# Mutating a nanobody against a PepSY domain-containing protein

The target was a PepSY domain-containing protein from Gammaproteobacteria.

Target sequence: MIKQSLLVLLTALASTQALASAKCEEHPEAERLHPLEMQKKIVNEYGFAIKKFQNSGNCYEIYGWGLNDDKSKYVQIEVYFDTKTGAIVKKEIED

Starting nanobody, numbered sequentially along the chain: EVQLVESGGGLVQAGGSLRLSCVASGIISSFTPLAWYRQPPGNERDWVATIFGSRTSYADSVKGRFTVSRDNAKNTLYLQMNSLEPEDTATYYCWDFFEQIWGQGTLVTVSS

Structure prediction before any mutation:
Amino acid sequence: MIKQSLLVLLTALASTQALASAKCEEHPEAERLHPLEMQKKIVNEYGFAIKKFQNSGNCYEIYGWGLNDDKSKYVQIEVYFDTKTGAIVKKEIED
Amino acid sequence: EVQLVESGGGLVQAGGSLRLSCVASGIISSFTPLAWYRQPPGNERDWVATIFGSRTSYADSVKGRFTVSRDNAKNTLYLQMNSLEPEDTATYYCWDFFEQIWGQGTLVTVSS
Repeated sequence: MIKQSLLVLLTALASTQALASAKCEEHPEAERLHPLEMQKKIVNEYGFAIKKFQNSGNCYEIYGWGLNDDKSKYVQIEVYFDTKTGAIVKKEIED
Repeated sequence: EVQLVESGGGLVQAGGSLRLSCVASGIISSFTPLAWYRQPPGNERDWVATIFGSRTSYADSVKGRFTVSRDNAKNTLYLQMNSLEPEDTATYYCWDFFEQIWGQGTLVTVSS
């Protein structure tokens, strides 16, 4: 008797979420920091220079520059931010 | 094409002051991050100061003595250097983060 088709459909829709390069909490648009306010926070509070600002999945993302750990030079960085709080979720150095 | 030209270097006695200028030719956004670097004789190029937006930052060795500023109307970056020490002797370069270009440099020699 053919009654197992519903189980296959549910498992196929759920399997792709593990491939995101950075995982941010999803927030309704009304709860998100405005993109201008986020960019002000990035420059003024984190001290990152912004080359490019964009949405990336549920995150705000920049490509830009920041000081390295020993503060001897600026290096290229990619940084992901929570869209509601503006907190850093992931930061990568491309040097 | 954008070119950067540094000027204002020279010979100065310890305790003295100099103001360096970096003039950009071509189109530079008023929000372009710009920096000063220096290369002491026989050494690597070291970061000195950065300006982007209203934010400035400084290497610990120059903090309190050097001030970076920009005049966006003149496409010019400045470095005011006070209380100069012999260890400040270097060729000073400006750097444009977006274009990823250097100027030709201007030599500062601080004598004892």

All structures and effects described here were computed, not measured by experiment.

## Trial 1: F97I

F97I was predicted to leave affinity about where it was in the baseline, the best design so far. In the binder's CDR3 loop, Ile97 lay against the target's Trp65 and Tyr74 as Phe97 had, suggesting that an aromatic ring was not essential. Elsewhere, gains and losses may have balanced: binder Tyr37 acquired a hydrogen bond to the Tyr74 backbone, while binder Ser57 lost its bond to Tyr74. The starting design remained the baseline.

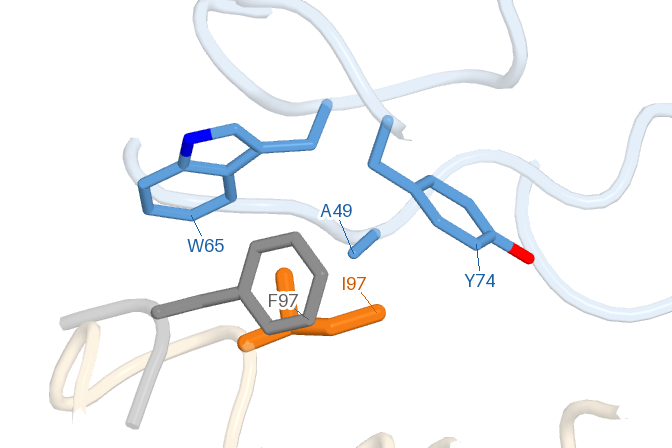
F97I beside target Ala49, Trp65 and Tyr74, with the old side chain gray, the new one orange and target residues blue. Each close-up shows one of several predicted models, with close polar atoms joined by dashes; the description keeps to bonds found in a majority of the models.

## Trial 2: F98M

As far as predicted binding went, F98M was detrimental. Phe98 in CDR3 had rested on the target's Ile50 and Trp65, and the variant could not be placed reliably. A flexible methionine may have been a poor substitute for a flat ring. The mutation was dropped.

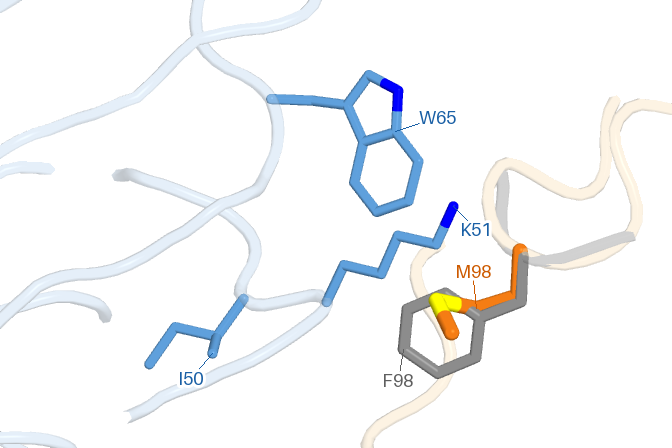
F98M, laid onto the earlier design's pose, with target Ile50, Lys51 and Trp65.

## Trial 3: S54H

The modeled complex suggested that S54H did not appreciably change binding. Ser54 in CDR2 had only grazed the target's Asn44, and His54 made no consistent contact, so little seemed to be at stake. The baseline stood.

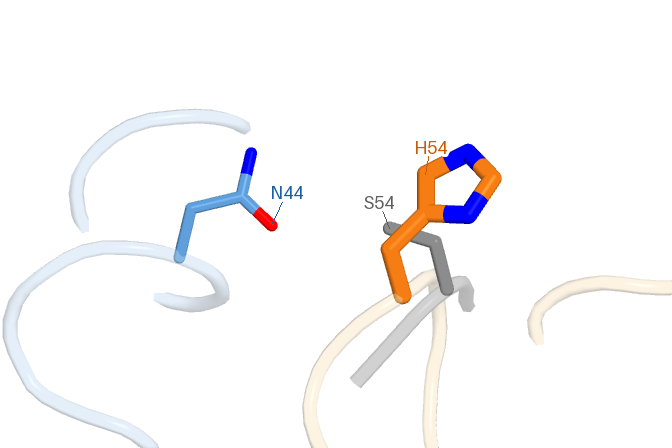
S54H near target Asn44.

## Trial 4: S57T and F98P

Under S57T and F98P, the interface was predicted to become weaker. Ser57 in CDR2 had hydrogen-bonded to the target's Tyr74, and Phe98 had covered Ile50 and Trp65. Proline removed that ring and restricted the backbone, but with the variant's pose uncertain, neither mutation could be singled out. Both were discarded.

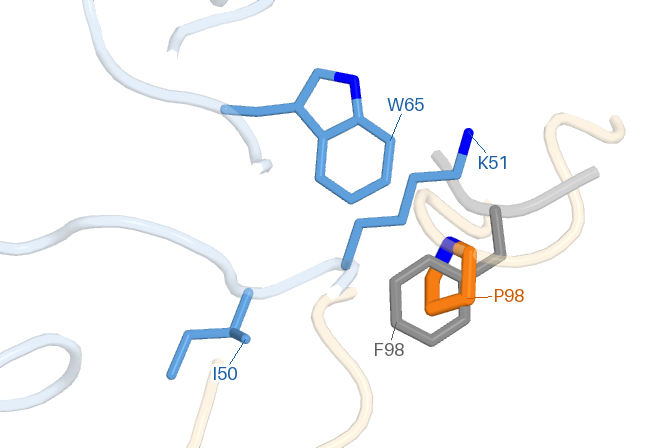
F98P with target Ile50, Lys51 and Trp65.

## Trial 5: R55Q

R55Q greatly weakened predicted affinity. Arg55 in CDR2 had hydrogen-bonded to the backbone of the target's Asn44, in a helix, and leaned on Gly47. The shorter, neutral glutamine gave no dependable pose, leaving the cause unclear. Arg55 stayed.

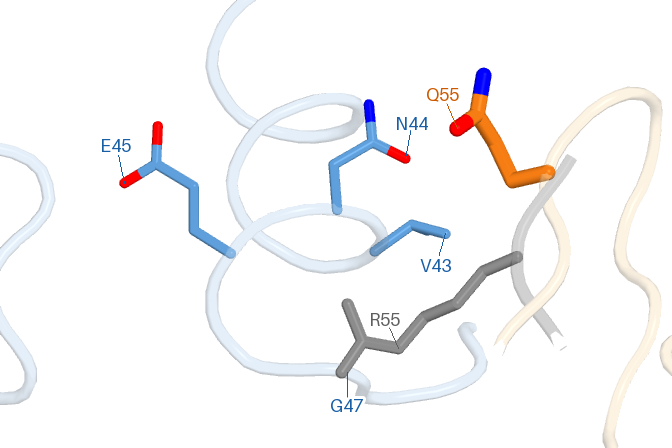
R55Q with target Val43, Asn44, Glu45 and Gly47.

## Trial 6: S57R and F97Y

For computed binding, S57R with F97Y was detrimental. Arginine put a long, charged chain where Ser57 had bonded to the target's Tyr74, and tyrosine added a hydroxyl to the ring lying on Trp65 and Tyr74. Either could have interfered, and no trustworthy pose emerged to separate them. Neither was kept.

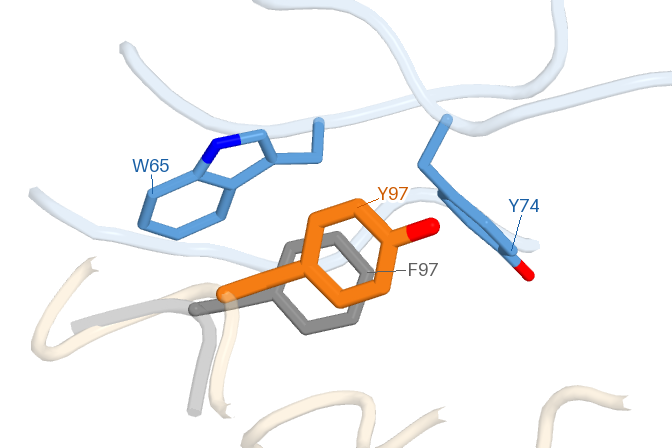
F97Y beside target Trp65 and Tyr74.

## Trial 7: F98W and Q100E

The model suggested that F98W and Q100E together tightened binding. Trp98 kept the contact with the target's Trp65 and hydrogen-bonded to the backbone of Ile50, on which phenylalanine had merely rested; an indole has an NH to donate, whereas a phenyl ring has none. Also in CDR3, Gln100 had only brushed the target's Gln76, but the negatively charged Glu100 formed a salt bridge with Lys51.

Both new interactions plausibly helped, though their shares could not be separated. The double mutant became the baseline.

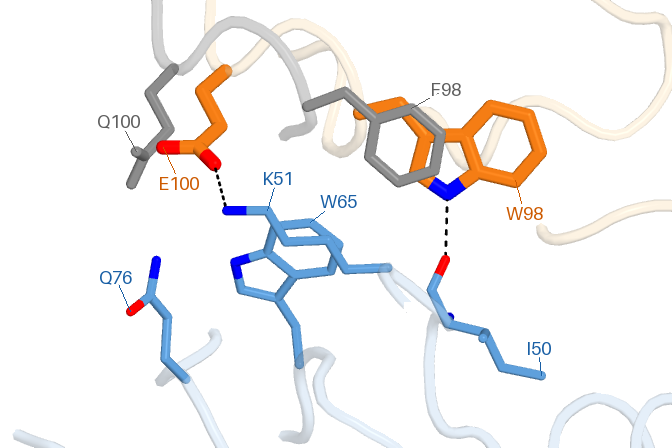
F98W and Q100E with target Ile50, Lys51, Trp65 and Gln76.

## Trial 8: F31N

Under F31N, the computed interface became weaker. Neither Phe31 nor Asn31, in CDR1, touched the target consistently, so the contacts did not explain the result. Phe31 was retained.

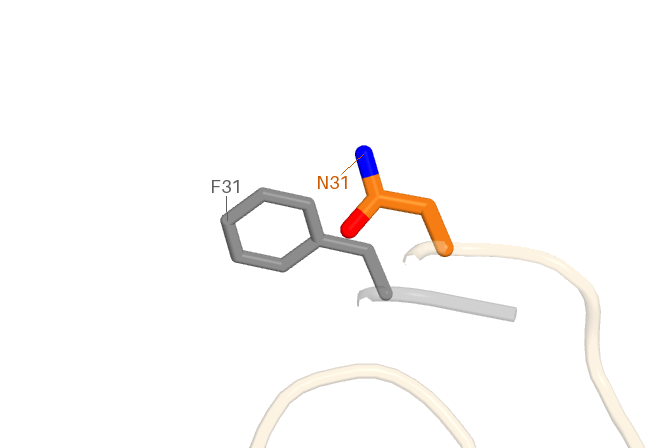
F31N, with no target residue close enough to be drawn.

## Trial 9: R55I

R55I improved predicted affinity. In this baseline, Arg55 lay against the target's Asn44 and Gly47 without its earlier hydrogen bond, and Ile55 touched the same residues. A compact hydrophobic chain may have covered this spot at less cost than a flexible, polar one, which would also fit glutamine's poor showing. R55I joined the baseline.

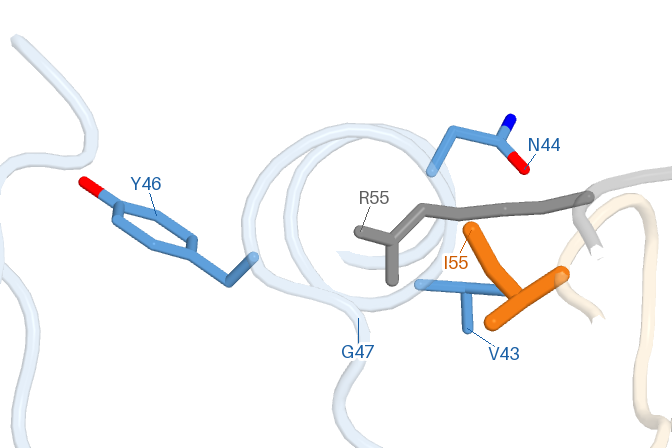
R55I with target Val43, Asn44, Tyr46 and Gly47.

## Trial 10: F52S and S57Y

In terms of predicted binding, F52S with S57Y was highly detrimental. Phe52 in CDR2 had spanned the target's Val43, Gly47, Phe48, Ala49 and Tyr74, whereas Ser52 scarcely reached Val43 and Ala49. Tyr57 gave up serine's bond to Tyr74 and bonded instead to the backbone of Val43 and Gly47. Binder Thr50 gained a bond to Tyr74, but Phe31 and Trp47 lost some packing.

Serine may have been too short, or tyrosine disruptive; the pair could not distinguish these explanations. Both were dropped.

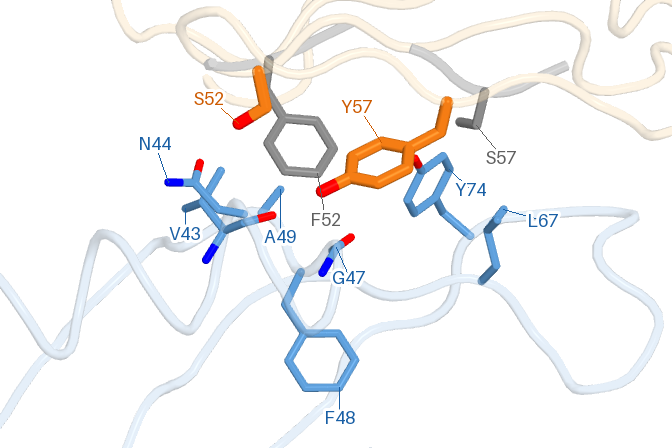
F52S and S57Y with target residues including Val43, Gly47, Phe48, Ala49 and Tyr74.

## Trial 11: F97Y

The modeled complex indicated that F97Y, now alone, loosened binding greatly. Tyr97 still met the target's Trp65 but no longer Tyr74, and binder Ser54 lost a hydrogen bond to Asn44. Since isoleucine had been tolerated, the hydroxyl's added length or polarity probably suited this hydrophobic site poorly. The baseline was unchanged.

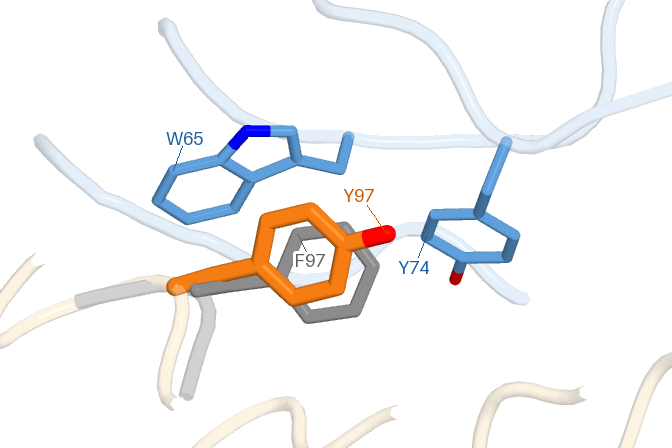
F97Y with target Trp65 and Tyr74.

## Trial 12: T50V

Under T50V, the interface was predicted to become much weaker. Valine has nearly threonine's shape, with a methyl replacing the hydroxyl, and this CDR2 residue still sat against the target's Tyr74. However, binder Phe52 lost touch with Tyr74 and Ile55 with Gly47, while Trp47 traded packing on Ser72 for a backbone hydrogen bond. The hydroxyl may have helped position the loop. Thr50 stayed.

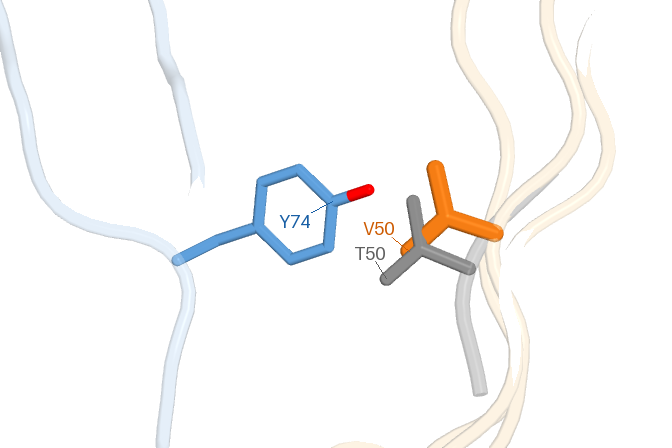
T50V beside target Tyr74.

## Trial 13: G53V

G53V sharply weakened predicted affinity. Gly53 in CDR2 had been at the very edge of contact with the target's Val43. Val53 pressed against it, but binder Phe31 lost Val43, and Phe52 lost Gly47 and Tyr74. The added bulk, or the loss of glycine's backbone freedom, probably displaced these neighbors. The mutation was discarded.

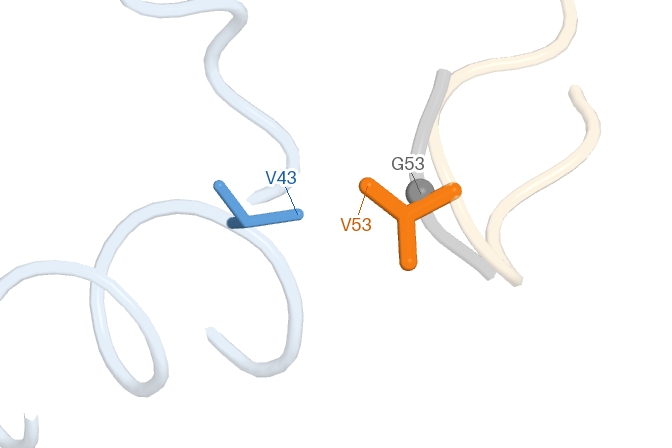
G53V beside target Val43.

## Trial 14: F97G and W98I

For modeled binding, F97G with W98I was severely detrimental. Glycine removed the side chain that had lain on the target's Trp65 and Tyr74, and isoleucine could not supply tryptophan's bond to the Ile50 backbone. The variant had no reliable pose, and the loss could not be divided between the mutations. Neither was carried forward.

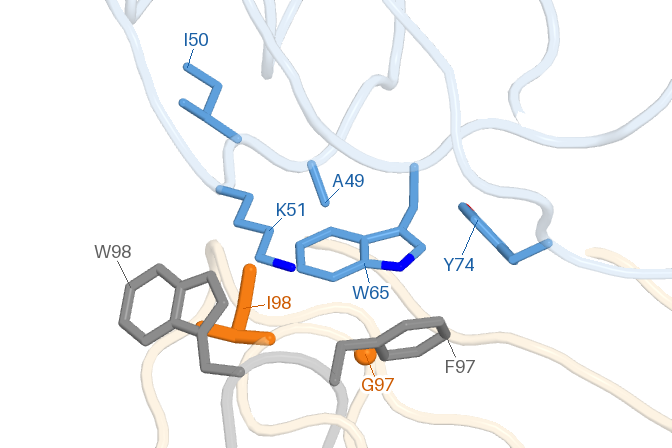
F97G and W98I with target Ala49, Ile50, Lys51, Trp65 and Tyr74.

## Trial 15: F52N

The model suggested that F52N tightened binding. Asn52 gave up much of phenylalanine's broad coverage, but stayed against the target's Val43 and hydrogen-bonded to the backbone of Phe48. Its amide apparently found a polar partner that phenylalanine could not use and serine had not reached.

The binder's framework contacts also shifted. Tyr37 met the target's Lys73 and bonded to the Tyr74 backbone, while Trp47 moved its packing from Ser72 and Lys73 to Lys71. These changes may have contributed too. F52N entered the baseline.

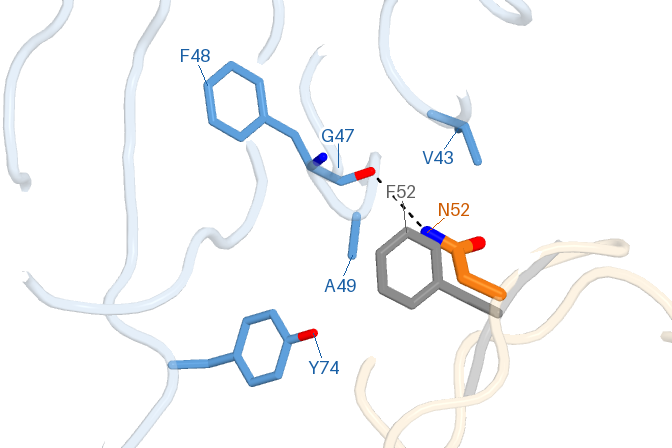
F52N with target Val43, Gly47, Phe48, Ala49 and Tyr74.

## Trial 16: T50V

Under T50V, the new baseline's predicted interface became weaker. Here Thr50 both touched and hydrogen-bonded to the target's Tyr74, and valine kept only the packing. Binder Tyr37 also lost Lys73 and its bond to the Tyr74 backbone, despite small gains at Trp47 and Asn52. The hydroxyl thus seemed valuable in both backgrounds, and Thr50 was retained.

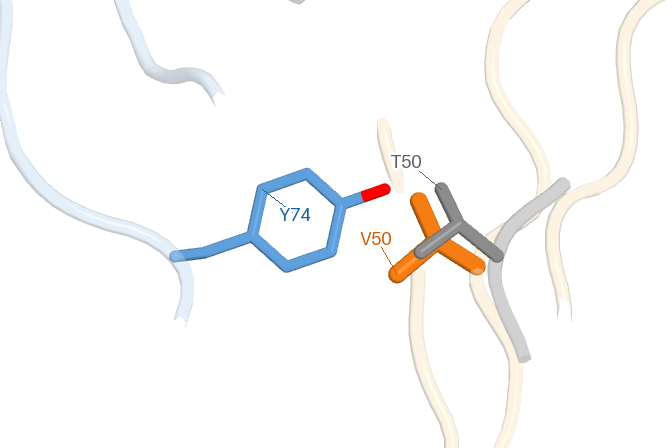
T50V next to target Tyr74.

## Trial 17: F97W

F97W greatly weakened predicted affinity. Phe97 had nestled among the target's Ala49, Trp65 and Tyr74, and Trp97 kept the aromatic partners but lost Ala49. Binder Ser54 gained hydrogen bonds to Asn44, while Tyr37 came away from Lys73 and Tyr74. Like tyrosine, tryptophan was probably too large or too polar for this site. The baseline stood.

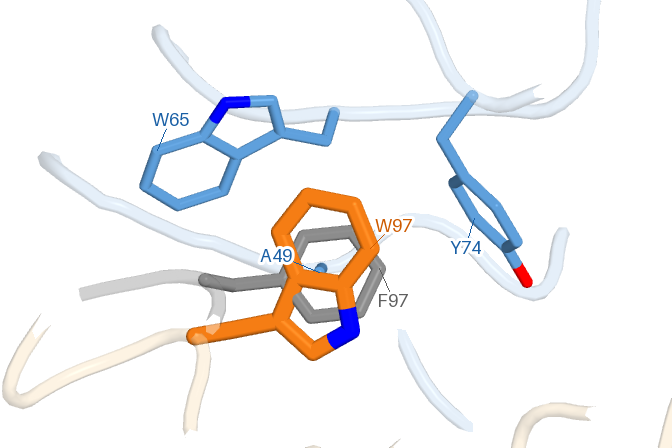
F97W with target Ala49, Trp65 and Tyr74.

## What this target wanted from a binder

The best design came from trial 15 and carried F52N, R55I, F98W and Q100E. It was predicted to bind far better than the starting nanobody, with a confidently modeled interface.

Final sequence: EVQLVESGGGLVQAGGSLRLSCVASGIISSFTPLAWYRQPPGNERDWVATINGSITSYADSVKGRFTVSRDNAKNTLYLQMNSLEPEDTATYYCWDFWEEIWGQGTLVTVSS

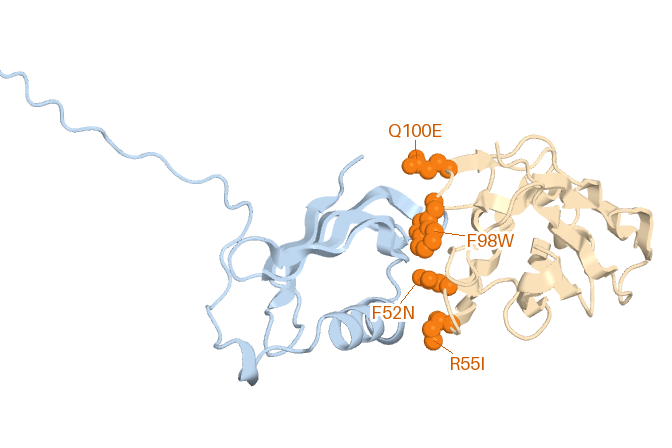
The final complex, with the target pale blue, the binder pale orange and side chains that differ from the start as orange spheres.

In CDR3, the predictions favored a medium-sized hydrophobic residue at position 97, against the target's Ala49, Trp65 and Tyr74: phenylalanine, with isoleucine comparable in the starting design. They also favored, as a pair, Trp98 to cover Trp65 and bond to the Ile50 backbone, and an acidic Glu100 facing Lys51.

In CDR2, they favored threonine's hydroxyl at 50 beside the target's Tyr74, an amide at 52 to bond to the Phe48 backbone, glycine at 53, and a hydrophobic isoleucine at 55 against Asn44. Binder Pro33 rested on Ala49, and framework residues Tyr37 and Trp47 held the stretch from Lys71 to Tyr74, though these three positions were never varied.

The predictions argued against tyrosine or tryptophan at binder position 97, methionine at 98, valine at 50 or 53, glutamine at 55 and asparagine at 31. Ser57 was changed only alongside other mutations, so its preferences remained unresolved. Overall, the models favored close-fitting hydrophobic side chains combined with polar groups placed to meet the target's exposed backbone, while extra bulk often cost neighboring contacts.